# Designing a minibinder against DauB

The target is the NAD(P)H-dependent anabolic L-arginine dehydrogenase DauB from Pseudomonadota, possibly just one domain of it.

Target sequence: MLDADVILLCTSSAGPVLDPRQLSKPALITSISTNAVRAHEVPPATLSEMDVYCDYRVTTPGSAGEMRIAAEQHGWQPEAIVGDLAQLISGAVQKPNYQRHAFFRSIGLGLEDIALANALYRLQRAD

Starting minibinder: MEELRAGNISVIVSPDSPRSFARALPLLPALYVIGDFPESEVRELRRQLERALRRALREERRRQ

Predicted starting complex, target first:
Amino acid sequence: MLDADVILLCTSSAGPVLDPRQLSKPALITSISTNAVRAHEVPPATLSEMDVYCDYRVTTPGSAGEMRIAAEQHGWQPEAIVGDLAQLISGAVQKPNYQRHAFFRSIGLGLEDIALANALYRLQRAD
Amino acid sequence: MEELRAGNISVIVSPDSPRSFARALPLLPALYVIGDFPESEVRELRRQLERALRRALREERRRQ
Repeated sequence: MLDADVILLCTSSAGPVLDPRQLSKPALITSISTNAVRAHEVPPATLSEMDVYCDYRVTTPGSAGEMRIAAEQHGWQPEAIVGDLAQLISGAVQKPNYQRHAFFRSIGLGLEDIALANALYRLQRAD
Repeated sequence: MEELRAGNISVIVSPDSPRSFARALPLLPALYVIGDFPESEVRELRRQLERALRRALREERRRQ
């Protein structure tokens, strides 16, 4: 499987495209998926085996497919999230130590819109 | 599924959708916040993603 240090999952898949248990070393795995209900890119059961982070801890667990399924079927709770983006930026939580996989889940709040706006702005200026 | 690779950073995208590339861009700032990555690899990956997004947006605009 992948020998990468960082894996960004940005697919339209309805279910897993990467099983973290098959990776040979701890990695940073990020996932944004789509906004389809229950769409996810890693097996929900593996959330309890990773250090989990997200973009916004108030909203993301209710929308992310693997987090919803993990809560429903595997006893996972949003309180297990180590931190969100604001907490990492402010230093309120520490960065991953890679004793196990770090998993960062985004649902595209604000950051996707900002990135798209920047891309459109650059396209106008570069031309 | 398609893979874009810059050194030890791998991006898995759905190439049928231009917005798949746009969805990858917001994750790049998170790499600086949450990870400790070679800046040159992140910058190269950003260039690849922005180029792909720019092409896709031009194609959408041309068809409209």

Every structure here, and every gain, loss or tie, is a computed estimate rather than a measurement.

## The paired strand and first helix

Changing the binder's Arg5 to Leu and Ser10 to Tyr left the ranking about level, so the starting design remained the parent. Leu5 gave up a salt bridge to target Asp3. Tyr10 kept the backbone hydrogen bonds to target Val6 and Leu8 and reached Met1 and Ala4, perhaps offsetting that loss.

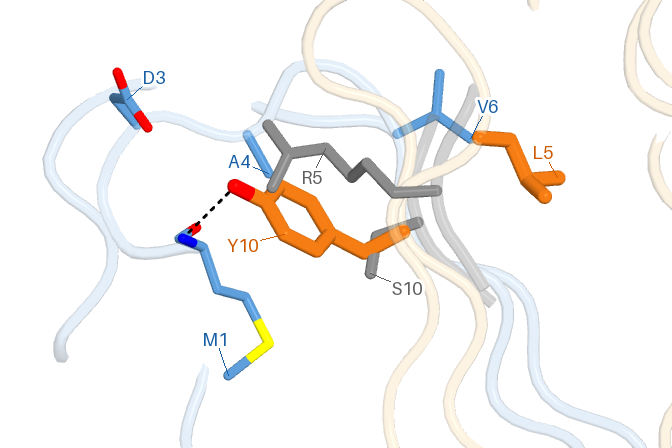
Ser10 to Tyr and Arg5 to Leu near target Met1, Asp3, Ala4 and Val6, with old side chains gray, new ones orange and target residues blue. In every panel, a dashed line is a polar contact in that particular model; the text follows the consensus of the predictions, so the two can differ.

Leu27 to Arg with Glu50 to Asp scored below the parent. Arg27 formed a salt bridge with target Asp113 but left Phe104, suggesting that a long, charged side chain suited this hydrophobic patch poorly. Binder position 50 had no lasting contact either way.

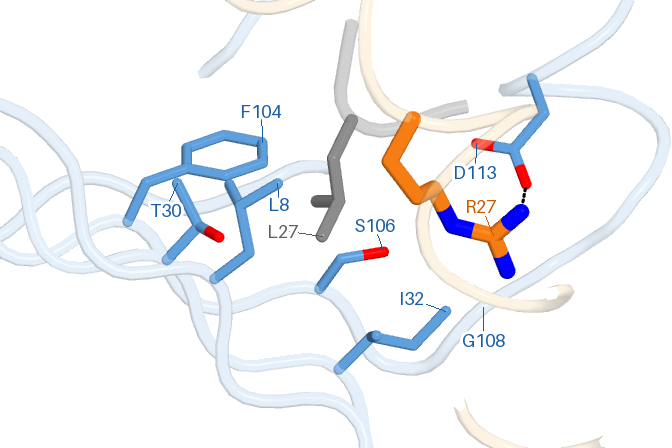
Leu27 to Arg beside target Ile32, Phe104 and Asp113.

Ser14 to Glu with Leu27 to His outperformed the parent in silico and replaced it. Glu14 preserved the hydrogen bonds to target Ser12 and added contact with Thr11, a possible source of the gain. His27 stayed against target Ile32 but also left Phe104, so that loss alone probably did not explain the previous result.

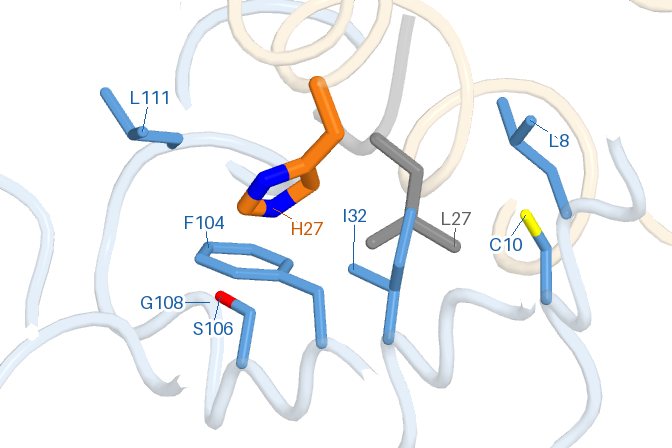
Leu27 to His among target Leu8, Ile32 and Phe104.

Val11 to Glu plus Glu50 to Arg ranked far worse, and the complex could not be modelled reliably. Val11 had rested against target Leu8, where burying a charge would likely be costly, though Arg50 may have contributed.

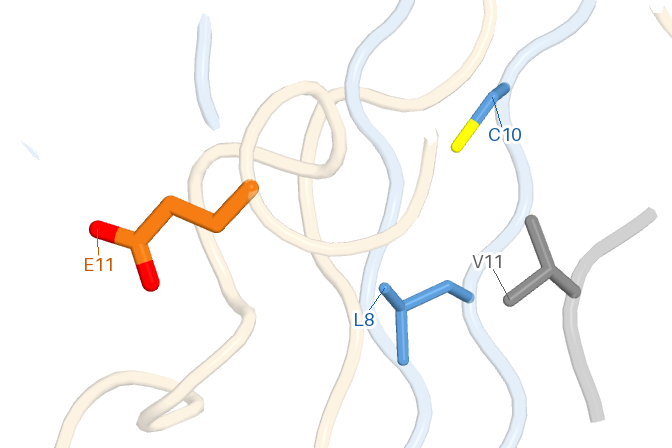
Val11 to Glu near target Leu8 and Cys10, with the variant laid onto the parent's pose.

## The helices and the N-terminus

The design carrying Glu3 to Ser and Arg19 to Trp underperformed. Ser3 lost the hydrogen bond to the backbone of target Met1. Trp19 traded salt bridges with target Glu112 and Asp113 for contact with target Leu116, plausibly a poor exchange beside acidic residues.

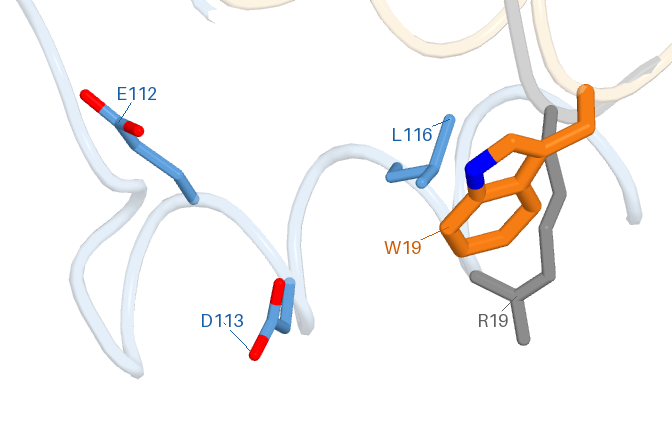
Arg19 to Trp facing target Glu112, Asp113 and Leu116.

Val33 to Leu and Arg61 to Glu together scored far below the parent. Though larger, Leu33 held only target Ile89 and lost Leu85, hinting at a poor fit. Arg61 had merely grazed target Leu123, and Glu61 made no stable contact.

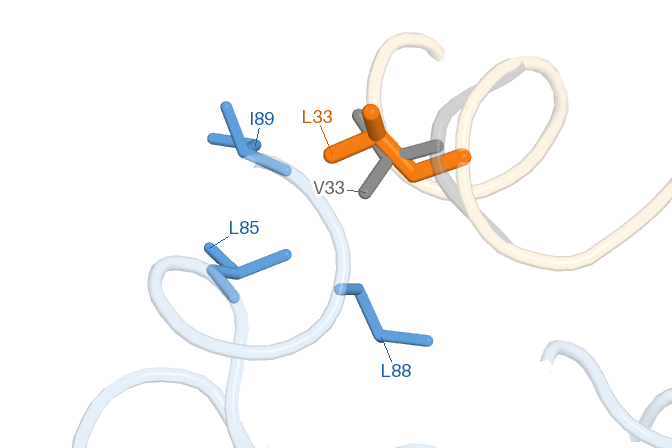
Val33 to Leu beside target Leu85, Leu88 and Ile89.

With Met1 to Phe and Pro26 to Val, the design ranked better and became the parent. Phe1 lay against target Thr11 and Val17, as methionine had, while Val26 touched Glu112 as well as Leu111. Replacing proline also restores a backbone NH, which may have steadied the binder's helix.

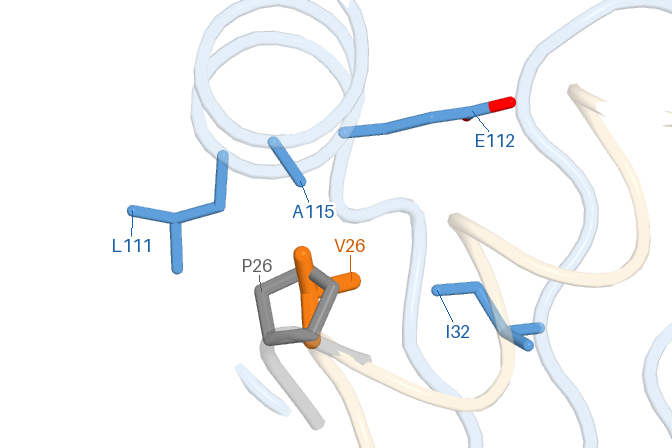
Pro26 to Val near target Ile32, Leu111 and Glu112.

Arg19 to Phe with Arg61 to Glu ranked worse. In this parent, Arg19 formed salt bridges with target Glu112 and Asp113, and Arg61 with Asp127. Neither replacement held on to the target, consistent with these acidic sites preferring a positive partner.

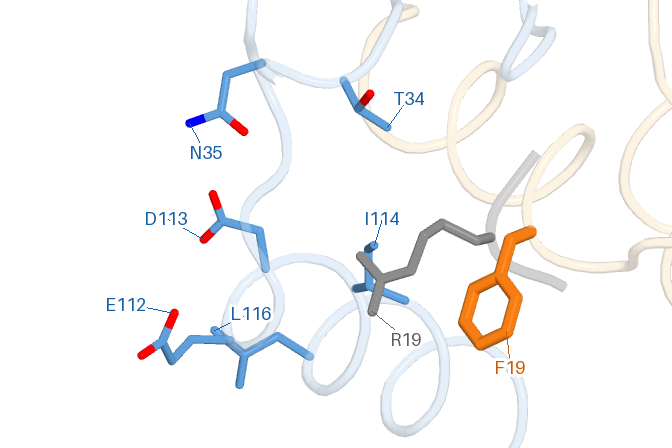
Arg19 to Phe near target Glu112, Asp113 and Leu116.

Combining Glu3 to Ile with Ala22 to Trp put the design far below the parent. Ile3 lost target Met1, and Trp22 lost Leu116. Binder Arg5 and Asn8 also shed bonds to target Asp3 and Asp5. The indole may have been too large for alanine's spot.

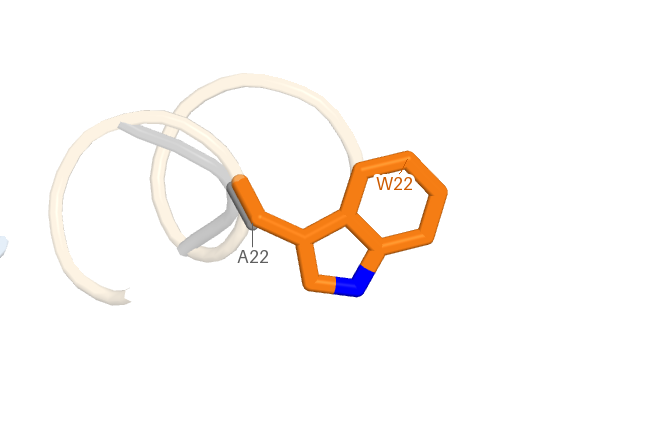
Ala22 to Trp, with the parent laid onto the new pose and no target residue close enough to draw.

Ala22 to Tyr, paired with Arg61 to Ser, underperformed in silico. Tyr22 likewise failed to keep target Leu116, again suggesting little room for a ring. Ser61 also forfeited the salt bridge to target Asp127, so the cause was not isolated.

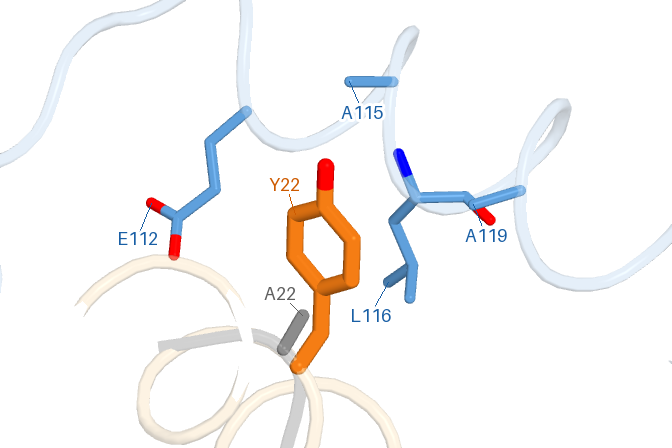
Ala22 to Tyr near target Glu112, Ala115, Leu116 and Ala119.

## Along the target's N-terminal stretch

Asn8 to Arg and Ser20 to Phe produced a design that ranked far worse. Arg8 gained a salt bridge to target Asp5, while Phe20 swapped a hydrogen bond to the backbone of target Cys10 for contacts with Cys10, Thr11 and Ser12. The binder shifted, perhaps to accommodate the ring, and its Glu3 and Arg5 lost their holds on target Met1 and Asp3.

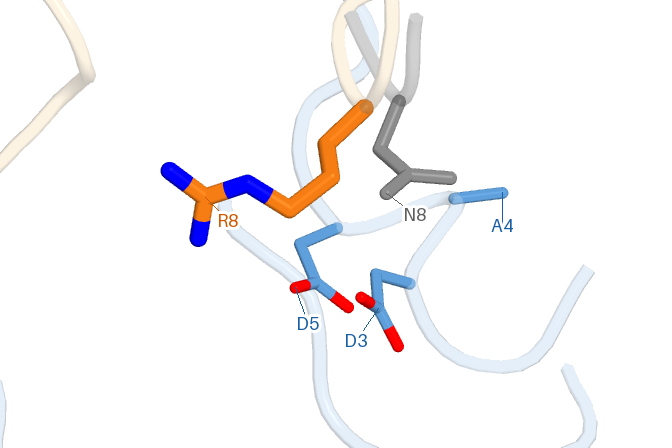
Asn8 to Arg beside target Asp3, Ala4 and Asp5.

Phe1 to Ala with Val13 to His scored far below the parent and yielded no trustworthy binding arrangement. Phe1 had covered target Thr11 and Val17, and Val13 had lightly brushed Cys10 and Thr11. Either removing the ring or enlarging the strand residue could have been responsible.

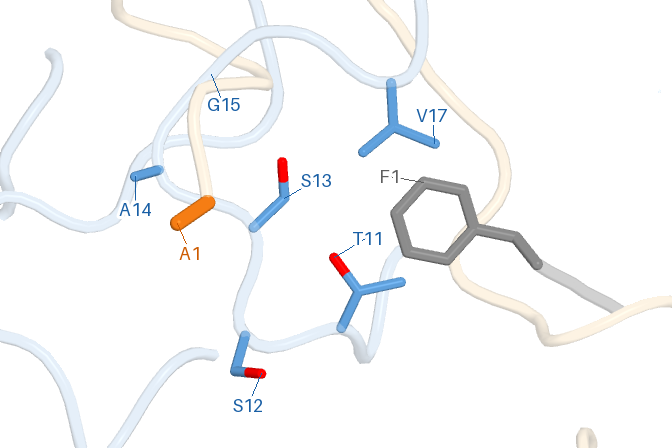
Phe1 to Ala near target Thr11 and Val17, with the variant laid onto the parent's pose.

## The first helix and its flanks

The pairing of Val26 to Thr and Leu31 to Asp underperformed. Thr26 lost target Leu111 and only skimmed Glu112 and Ala115, while Asp31 lost Leu8. Both substitutions put polar groups where hydrocarbon had met a target leucine, a likely cost.

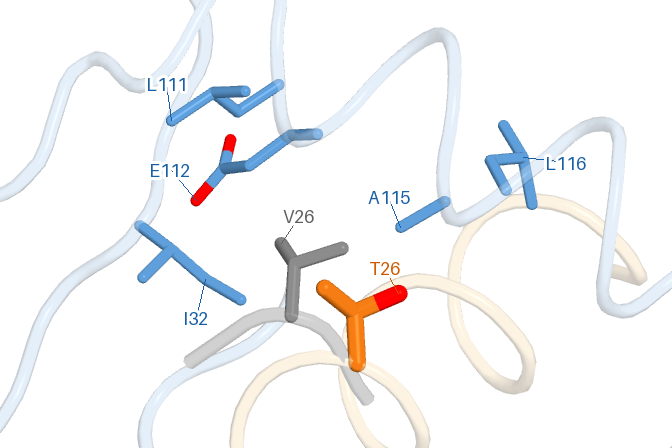
Val26 to Thr near target Leu111, Glu112 and Ala115.

Arg23 to Leu alongside Val33 to Phe ranked far worse. Leu23 kept target Ile32 but lost Cys10 and the salt bridge to Glu112, with which binder Arg19 also lost contact. Phe33 retained target Ile89 and reached Ala117 but left Leu85 and Leu88, another sign that bulk fitted badly there.

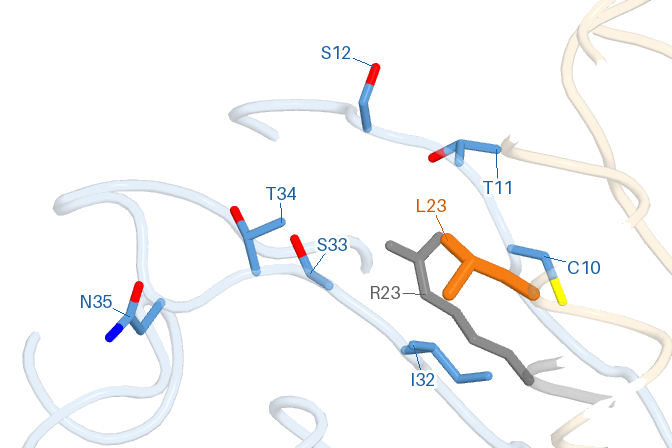
Arg23 to Leu near target Cys10, Ile32 and Thr34.

Ala30 to Gln with Val33 to Ala scored above the parent and was carried forward. Gln30 stayed against target Phe104 and added a hydrogen bond to Ser106. Ala33 touched only target Ile89, yet binder Val26 and His27 gained contacts with target Ile32 and Ser31, respectively. The smaller residue may have let the helix settle closer, though the new hydrogen bond could equally explain the gain.

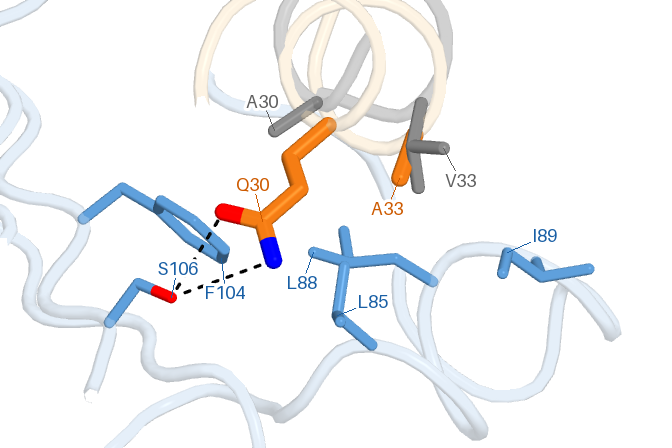
Val33 to Ala and Ala30 to Gln near target Leu85, Leu88, Ile89, Phe104 and Ser106.

Next, Glu3 to Pro and Glu14 to Gln underperformed. Pro3 lost target Met1, and Gln14 lost the hydrogen bonds to target Ser12, where a carboxylate is probably the better acceptor. Binder Arg5 also let go of target Asp3.

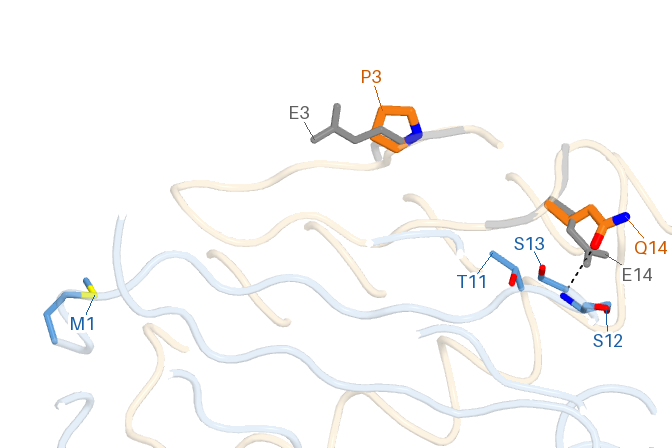
Glu14 to Gln and Glu3 to Pro near target Met1, Thr11 and Ser12.

Ile12 to Tyr with Arg58 to Met ranked worse. Tyr12 kept the strand pairing with target Leu8 and Cys10 and hydrogen-bonded to the backbone of target Met1, while binder Glu3 lost its bond there. Met58 still touched target Leu123. The contacts offered no clear explanation.

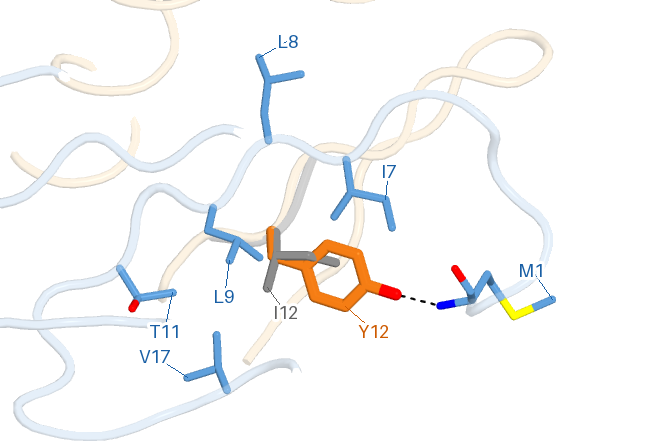
Ile12 to Tyr among target Met1, Ile7 and Leu9.

Arg23 to Asn with Gly35 to Trp scored below the parent. Trp35 reached target Val6, Leu28 and Tyr98, and Asn23 hydrogen-bonded to the backbone of target Leu109. However, the salt bridges from binder positions 19 and 23 to target Glu112 and Asp113 disappeared, which may have outweighed the additions.

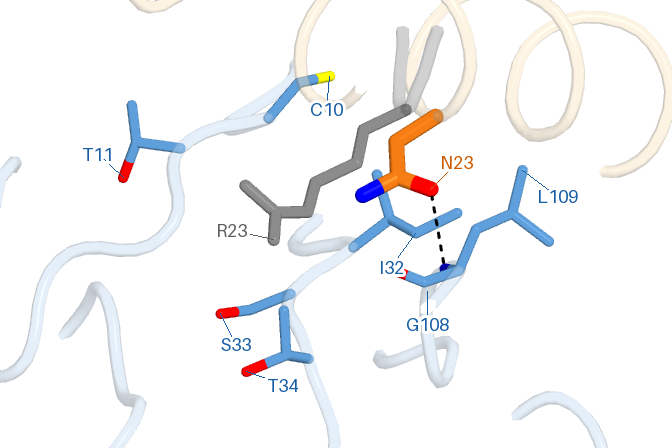
Arg23 to Asn near target Ile32, Gly108 and Leu109.

## The whole interface

The best design carried Met1 to Phe, Ser14 to Glu, Pro26 to Val, Leu27 to His, Ala30 to Gln and Val33 to Ala. It ranked far better than the start, with a confidently predicted interface.

Final sequence: FEELRAGNISVIVEPDSPRSFARALVHLPQLYAIGDFPESEVRELRRQLERALRRALREERRRQ

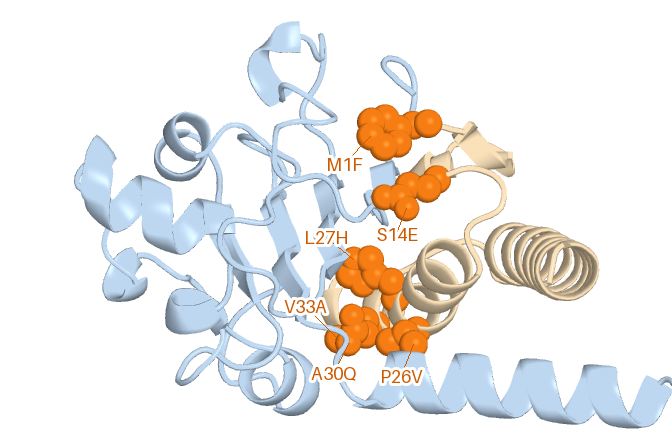
The final complex, with the target pale blue, the binder pale orange and side chains that differ from the start as orange spheres.

Substitutions came in pairs, so individual preferences remain inferences. The predictions favor a binder whose residues 8 to 12 pair backbone to backbone with the target's stretch from Asp5 to Cys10. Around that strand, they favor Phe1 over target Thr11 and Val17, Glu3 at target Met1 and Glu14 at target Ser12.

They also favor hydrophobic binder residues at 11 and 31 against target Leu8, and at 26 against target Leu111. Binder Ile34 and Phe37, never varied, covered the patch around target Leu28. Compact polar groups suit the neighboring surface, where the final His27 and Gln30 hydrogen-bonded to target Thr30 and Ser106. Arginines at binder positions 19 and 23 complement target Glu112 and Asp113.

The models argue against removing those arginines, placing acids against target Leu8, or adding bulk at binder positions 20, 22 and 33, where serine or alanine appears to fit best.